Q: A glutamate sits just ahead of a short strand on this target, a cyanobacterial Fis family transcriptional regulator, and a 94-residue minibinder is modelled against it.

Target sequence: MDPITLATIALTLIATKATEKVGEKIGEGAIASGKRLLEVLRRKSPDTVKRLEAAKNPEVIDAEIIEEVKQVAASDPEVQAAVDATAQAMQQQLGTVVNQTQLAEKIGILIQGGYNPITIDKFEV

Starting binder: SKYYLVLLFGGNFFYLPKKDKLKNPDEFVDSVFMIVLFRLLQKGFDVKKLSKKEKKILKKAIKKILKKEGDNFVDNIRSNIEEAAKEFLKEISQ

Predicted complex (target, then binder):
């Protein structure tokens, strides 16, 4: 998973106070890094923070918010550095994330950085 | 931004296309179908050997819930995926 997406997951969970709802807790390192990123974003892109805080369901992340974080990070080295630190901390904490490669191999589902409109007729085993 | 990233069932990540961004609305149902298959796999069901009849039963269950939930479907995605899996397992055990 790319750094922008990992950081946005942490941002969403922290901004909505849902760090314990997504099947497993993110660790203290990811929380600390994500809080720092959120504070940097609050200064650099307050509207982005407003959207993050307004999420109705923290388990559902709009790709628009991922793209917005990407654009802010691309234009601001302080944001990019905070994203990278948060992503590194998230990578270390996601050891309990189900190994989706093994599960996708079992059922022929490919989980990618986009939507995957596989029809039932294409799901052949 | 044509999709949602959905975090479900033990920290798994799924890409779910936005229904209003699809040319064919049935593609949304097919994407939900794949998420329900993943959940069924977690429950121990052998998803590789789905019959044509079983695929139809699952798709019907998804469509029923989508009709009931309307615009709330994605907001309630966890419970809707669980309900679809539960309805499917009930239907095939009869």
């Amino acid at each position: 998973m790319d750094p922008i997406t990992l950081a946005t997951i942490a941002l969403t969970l922290i901004a909505t106070k849902a760090t314990e709802k997504v099947g497993e807790k993110i660790g203290e390192g990811a929380i600390a890094s994500g809080k720092r990123l959120l504070e940097v974003l609050r200064r650099k892109s307050p509207d982005t923070v407003k959207r993050l805080e307004a999420a109705k369901n923290p388990e559902v992340i709009d790709a628009e918010i991922i793209e917005e974080v990407k654009q802010v990070a691309a234009s601001d080295p302080e944001v990019q550095a905070a994203v990278d630190a948060t992503a590194q901390a998230m990578q270390q904490q996601l050891g309990t994330v189900v190994n989706q490669t093994q599960l996708a191999e079992k059922i022929g589902i490919l989980i990618q950085g986009g939507y995957n409109p596989i029809t039932i007729d294409k799901f052949e085993v | 931004s044509k999709y949602y990233l959905v975090l479900l069932f033990g920290g798994n990540f799924f890409y779910l296309p936005k229904k209003d961004k699809l040319k064919n609305p049935d593609e949304f149902v097919d994407s939900v179908f794949m998420i329900v298959l993943f959940r069924l796999l977690q429950k121990g069901f052998d998803v590789k050997k789905l019959s044509k009849k079983e695929k139809k039963i699952l798709k019907k269950a998804i469509k029923k819930i989508l009709k009931k939930e309307g615009d709330n479907f994605v907001d309630n995605i966890r419970s809707n995926i669980e309900e679809a899996a539960k309805e499917f397992l009930k239907e095939i055990s009869q």

How do they meet?

A: The binder's first strand pairs with target E59 to A63, while binder F13 and F38 reach hydrophobic patches around target I9 and L103. All structures and binding outcomes here are computer predictions, not measurements.

Q: Take the starting binder as the current lead. Its F13 rests on target M1, I9 and V97, while its F14 has no steady partner. Would you expect F to Y at position 13 and F to M at position 14 to help engagement?

A: No, predicted engagement seems unaffected, so the lead stays. Binder Y13 adds a backbone hydrogen bond to target V98, and M14 meets target V98 and Q100. Binder L7 leaves target I9, perhaps offsetting those gains.

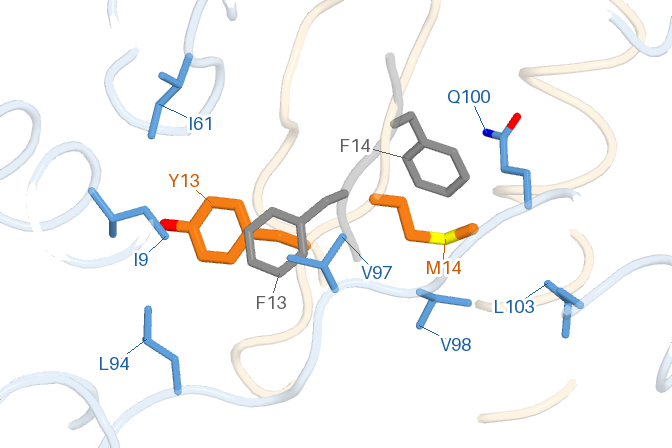
F to Y at position 13 and F to M at position 14 near target I9, V98 and Q100, with old side chains gray, new ones orange and target residues blue. These views use one predicted model apiece and draw its polar contacts as dashes; the text follows the consensus of the predictions, so the two can differ.

Q: Next come L to M at position 37, L to F at 41, K to L at 55 and V to E at 74. Both original leucines graze target I107, binder K55 is free, and V74 contacts target V60. Is this a poorer binder?

A: No, it is predicted to be equivalent, and is not kept. Binder M37 finds target F123, but the other new residues touch lightly at most, suggesting peripheral positions.

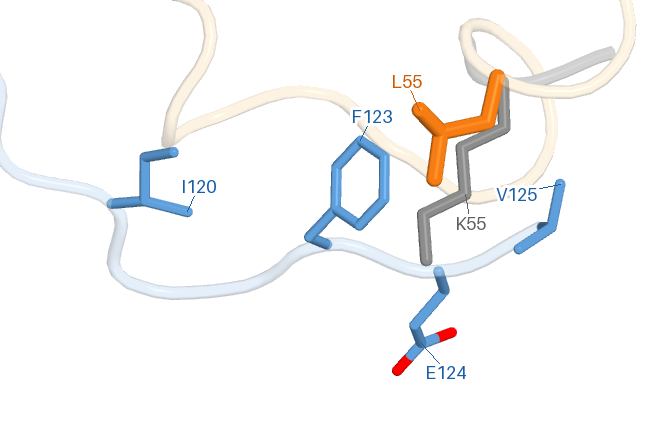
K to L at position 55, with target F123 and V125.

Q: Suppose someone swaps in Y to H at position 3, L to D at 7, K to V at 55 and I to Y at 77. Binder Y3 pairs with target A63, L7 contacts target I9, E59 and I61, and I77 brushes target V60. An upgrade?

A: No, a large predicted downgrade, with no reliable docking. An aspartate at binder position 7 could repel target E59, though no edit is isolated.

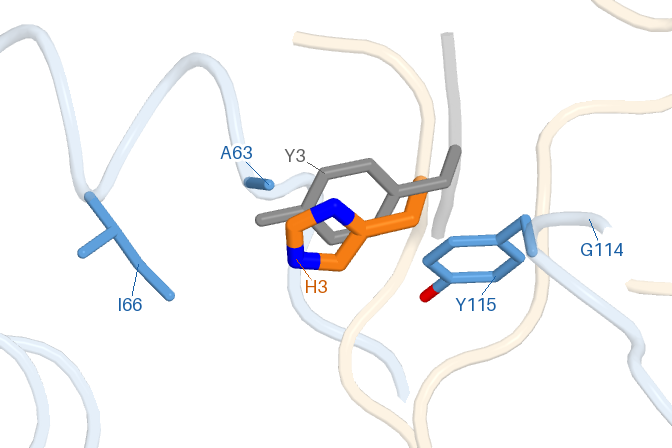
Y to H at position 3, with target A63 and I66.

Q: Binder Y3 and F13 meet target A63 and the I9 patch, while K48 skims target K106 and I107. Do Y to K at position 3, F to Y at 13 and K to M at 48 make it stickier?

A: No, less sticky in the prediction. Binder M48 settles against those same partners, but Y13 lacks the contact with target V97. Binder K3 lets go as Y4 moves from target V60 and D62 to A63, so slipped strand pairing may be responsible.

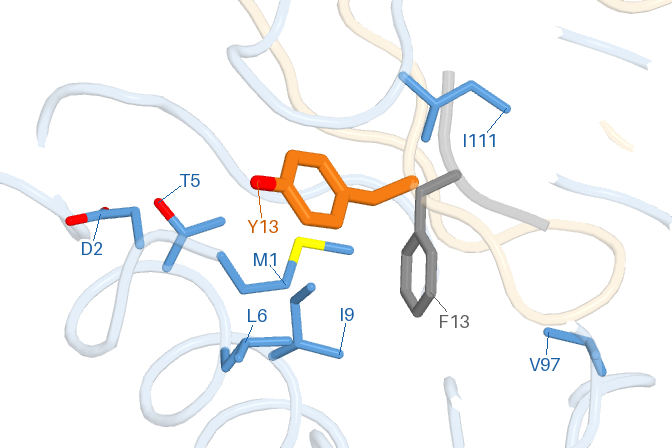
F to Y at position 13, with target M1, I9 and V97.

Q: Binder F38 leans on target L103, and K55 has no partner. Is binding lost with F to I at position 38 and K to R at 55?

A: No, predicted binding is preserved, and the lead stands. Binder I38 still reaches target L103 and R55 stays free, so an aromatic ring seems unnecessary there in this design.

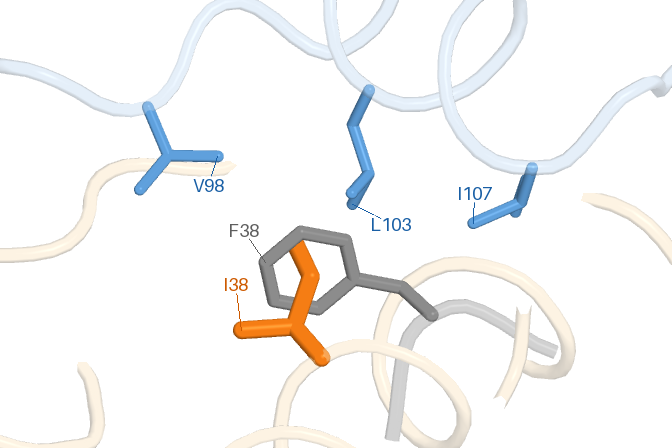
F to I at position 38, with target V98, L103 and I107.

Q: Binder V6 only grazes target E59, and F14 is unengaged. Should V to A at position 6 and F to M at 14 help?

A: No, they should hinder engagement, the model suggests. Both new residues make only faint contact, and binder L7 loses target I9. Alanine favors strands less than valine does, which may loosen the paired strand.

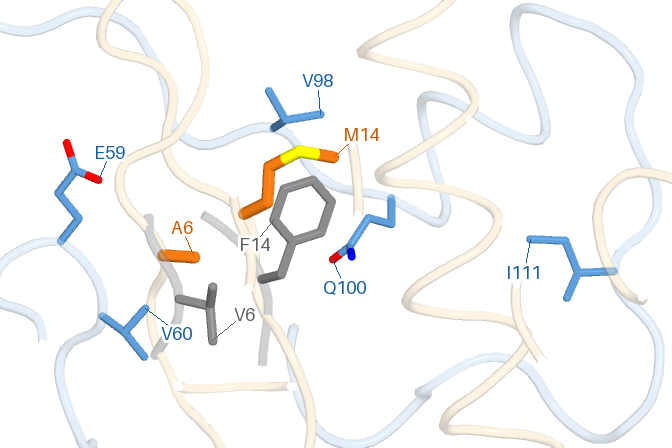
V to A at position 6 and F to M at position 14, with target E59, V60 and V98.

Q: Consider L to R at position 7, N to Q at 12 and K to N at 23. Binder L7 lies against target I9, E59 and I61, N12 brushes target V98, and K23 is free. Is this variant a poorer binder?

A: No, it is computed to be equivalent, and the lead is unchanged. Binder R7 keeps the backbone pairing with target E59 and hydrogen-bonds to the backbone of target E24, apparently trading hydrophobic contact for polar contact.

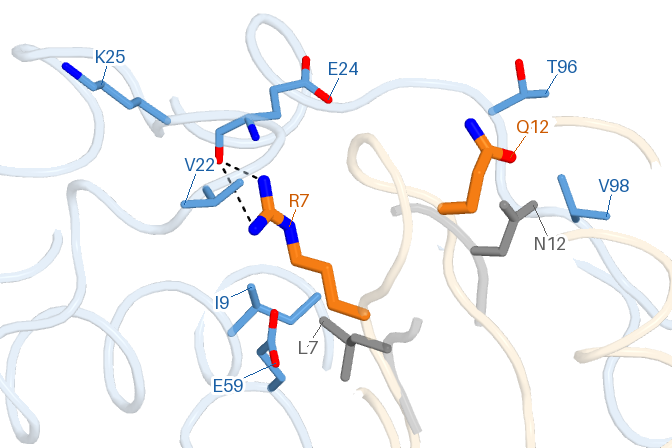
L to R at position 7 and N to Q at position 12, with target E24, E59 and V98.

Q: Binder Y4 covers target V60 and D62, L5 nestles against target I9 and I66, and S31 and K55 are free. Would Y to E at position 4, L to V at 5, S to D at 31 and K to L at 55 be an upgrade?

A: No, a steep predicted downgrade. Binder E4 puts negative charge beside target D62, while the shorter V5 keeps its backbone bond but loses both isoleucine contacts. Either could contribute.

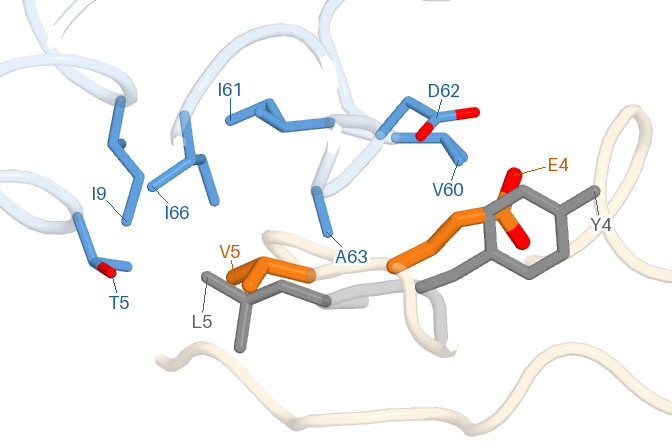
Y to E at position 4 and L to V at position 5, with target I9, D62 and I66.

Q: Binder L7 and F13 share target I9, and F14 lacks a partner. Do L to R at position 7, F to Y at 13 and F to M at 14 make it stickier?

A: Yes, it is predicted to be stickier and becomes the current lead. Binder R7 bonds to the backbone of target E24. Y13 adds target L94 and backbone bonds to target T96 and V98, while M14 meets target V98 and Q100. These edits were neutral in earlier groupings, so they may cooperate to seat both binder strands.

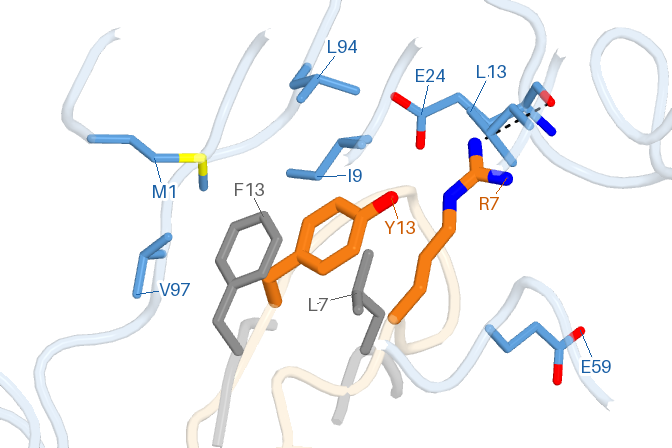
L to R at position 7 and F to Y at position 13, with target I9, E24, E59 and L94.

Q: In this lead, binder G11 makes a backbone bond with target G95, and F33 contacts target I109. Is binding lost with G to I at position 11 and F to A at 33?

A: Yes, predicted binding declines. Binder I11 loses that bond, and A33 meets target F123 instead. Glycine may allow a backbone shape that isoleucine resists, though the lost ring could matter too.

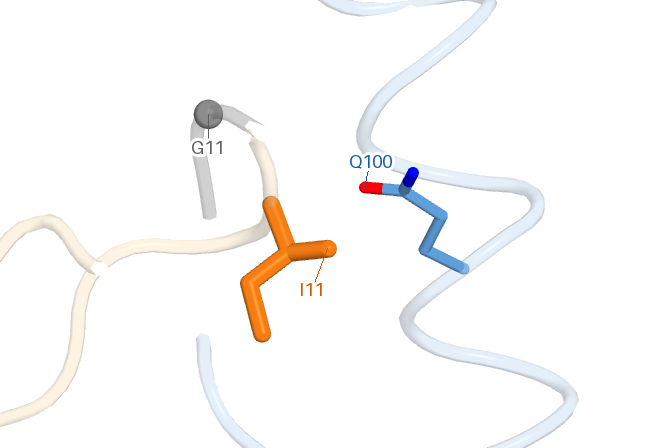
G to I at position 11 near target Q100, with the old binder laid onto the new pose.

Q: Binder Y13 spans target M1, I9, L94 and V97, and F38 contacts target V98 and L103. Would Y to L at position 13 and F to W at 38 help?

A: No, they are expected to hinder engagement. Binder W38 keeps both partners, but L13 gives up target L94 and the backbone bond to target T96. Leucine may fill this patch less well.

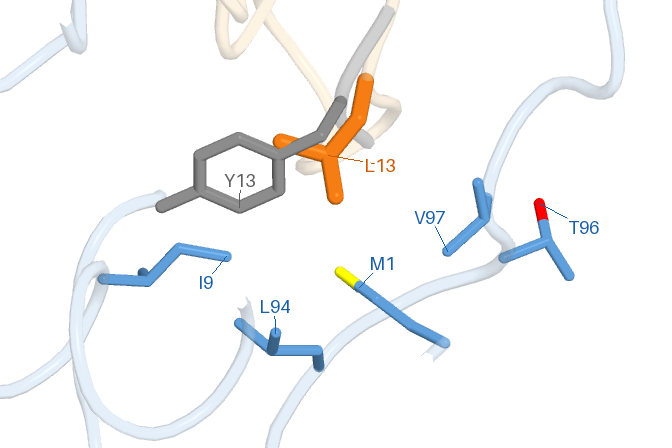
Y to L at position 13, with target I9, L94 and T96.

Q: Take Y to S at position 13, Y to E at 15, S to T at 31 and L to Q at 50. Both tyrosines contact target V97, binder S31 skims target Q100, and L50 meets target I109. A poorer binder?

A: Yes, far poorer by prediction, with no dependable placement. Removing both rings probably strips the second strand of much of its hydrophobic grip.

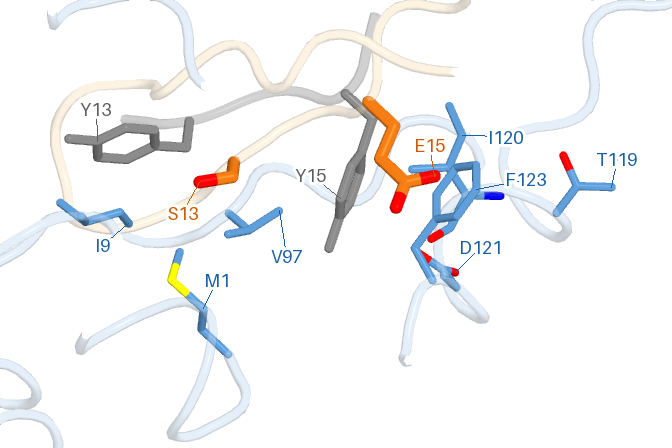
Y to S at position 13 and Y to E at position 15 near target I9 and V97, with the variant laid onto the earlier pose.

Q: Binder E27 touches target G114, L50 touches target I109, and R78 forms a salt bridge with target E59. Are E to L at position 27, L to M at 50 and R to Y at 78 an upgrade?

A: No, a modelled downgrade. Binder L27 moves to target T119, M50 disengages, and Y78 touches target E59 without pairing charges. The lost bridge and weakened cover of target I109 are both plausible causes.

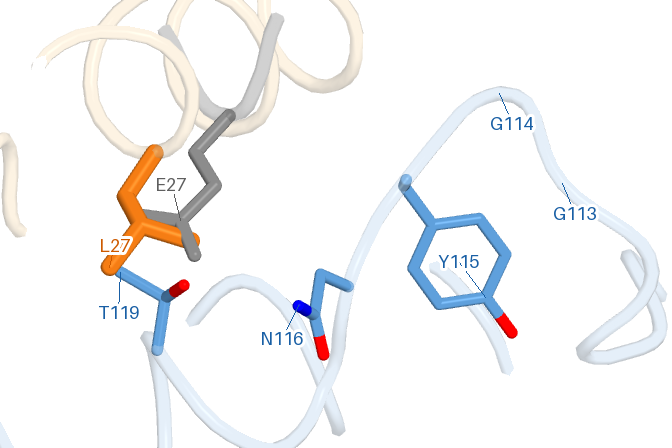
E to L at position 27, with target G114 and T119.

Q: Binder K18 bridges to target D62, E27 touches target G114, and L37 and F38 cover target V98, L103, I107 and I109. Do K to E at position 18, E to T at 27, L to N at 37 and F to H at 38 make it stickier?

A: No, much less sticky in the prediction, and no convincing complex emerges. Reversing the charge facing target D62 and putting polar groups against a greasy surface could both hurt.

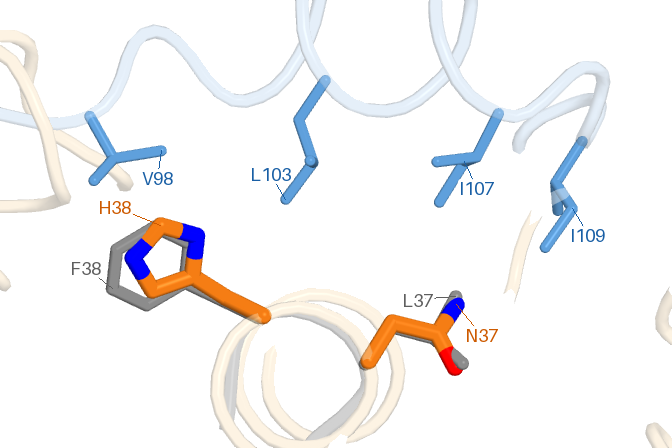
L to N at position 37 and F to H at position 38 near target L103 and I107, with the variant laid onto the earlier pose.

Q: Binder Y4 lies over target V60 and D62, K18 pairs with target D62, and F38 meets target V98 and L103. Is binding lost with Y to H at position 4, K to R at 18 and F to M at 38?

A: Yes, predicted binding falls sharply. Binder H4 retains only target V60, and G11 loses its bond to target G95. Yet R18 bridges target D62 and E64, and M38 keeps its partners, so the contacts hardly explain the size of the drop.

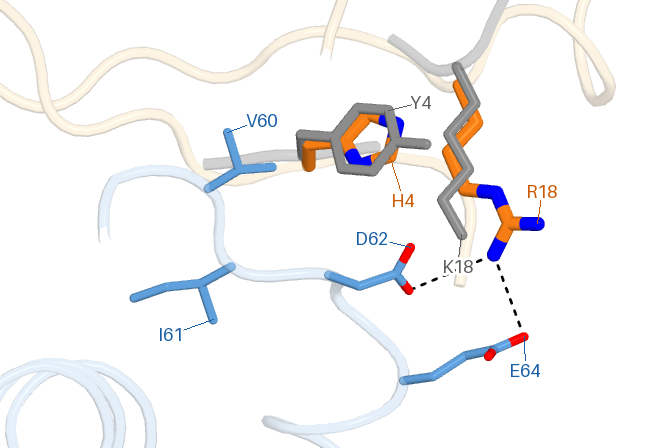
Y to H at position 4 and K to R at position 18, with target V60, D62 and E64.

Q: Binder M34 contacts target L103 and A104, and R78 bridges to target E59. Would you expect M to L at position 34 and R to K at 78 to help?

A: Yes, they should help according to the model, and this becomes the current lead. Binder L34 meets target Q100 and I120, K78 preserves the bridge, R7 also bridges to target E59, and F38 gains target I107. A better seated helix may contribute, but neither edit is tested alone.

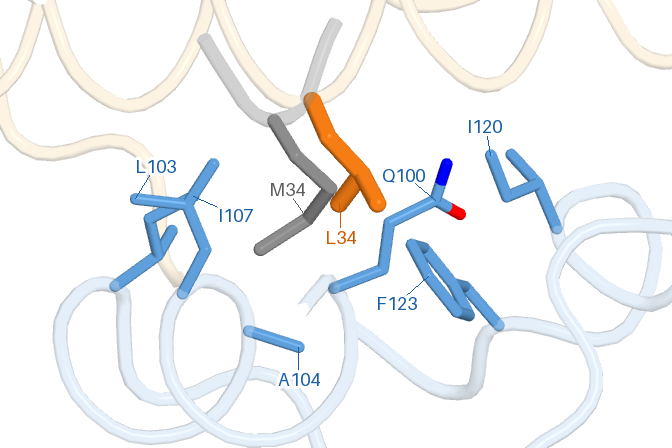
M to L at position 34, with target Q100, L103, A104 and I120.

Q: Consider Y to H at position 3, L to Q at 37, K to E at 49 and D to E at 75. Binder Y3 pairs with target A63, L37 contacts target I107, K49 brushes target V125, and D75 bonds to target K56 and N57. A poorer binder?

A: No, a predicted equivalent, so the lead stays. Binder H3 and E75 keep the backbone bonds, which may matter more than the weakened contact at Q37 or the lost salt bridge to target K56.

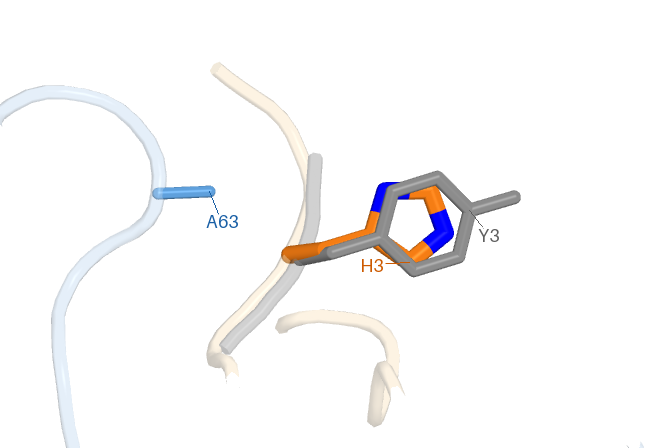
Y to H at position 3, with target A63.

Q: Binder G10 is free, Y15 contacts target V97, S31 hydrogen-bonds to target Q100, and K48 touches target G108. Would G to D at position 10, Y to W at 15, S to A at 31 and K to S at 48 be an upgrade?

A: Yes, a predicted upgrade, and the edits are kept. Binder D10 forms a salt bridge with target K106. W15 spans target I66 and V97 and makes a backbone bond with target V98, while S48 meets target I111. Together these may outweigh the hydrogen bond lost at position 31.

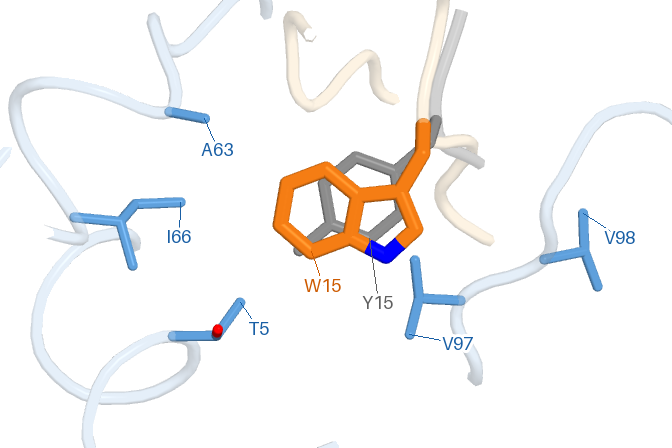
Y to W at position 15, with target I66, V97 and V98.

Q: Which design is best overall?

A: That last variant, which is predicted to bind far better than the start, with a confidently modelled interface.

Final binder: SKYYLVRLFDGNYMWLPKKDKLKNPDEFVDAVFLIVLFRLLQKGFDVSKLSKKEKKILKKAIKKILKKEGDNFVDNIKSNIEEAAKEFLKEISQ

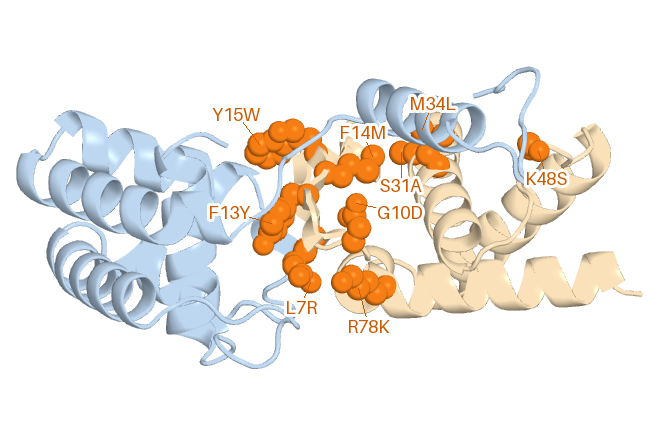
The whole final complex, with the target pale blue, the binder pale orange and side chains that differ from the start as orange spheres.

Q: What does this target want from a binder?

A: The predictions favor backbone pairing along two stretches, target E59 to A63 and T96 to V98, supported by large hydrophobic side chains. Binder Y4 covers target V60, while L5, Y13 and W15 share the patch formed by target I9, I66 and V97. Binder M14, L34, F38 and L41 cover the target helix from Q100 to L110.

They also favor complementary charges: binder R7, K18 and K78 facing target E24, E59 and D62, and binder D10 facing target K106. Variants with acids at binder positions 4, 7 or 18, smaller side chains at 5, 6 or 13, or isoleucine at 11 fare worse. Since every edit came with others, these preferences are inferences, and they are best applied in combination.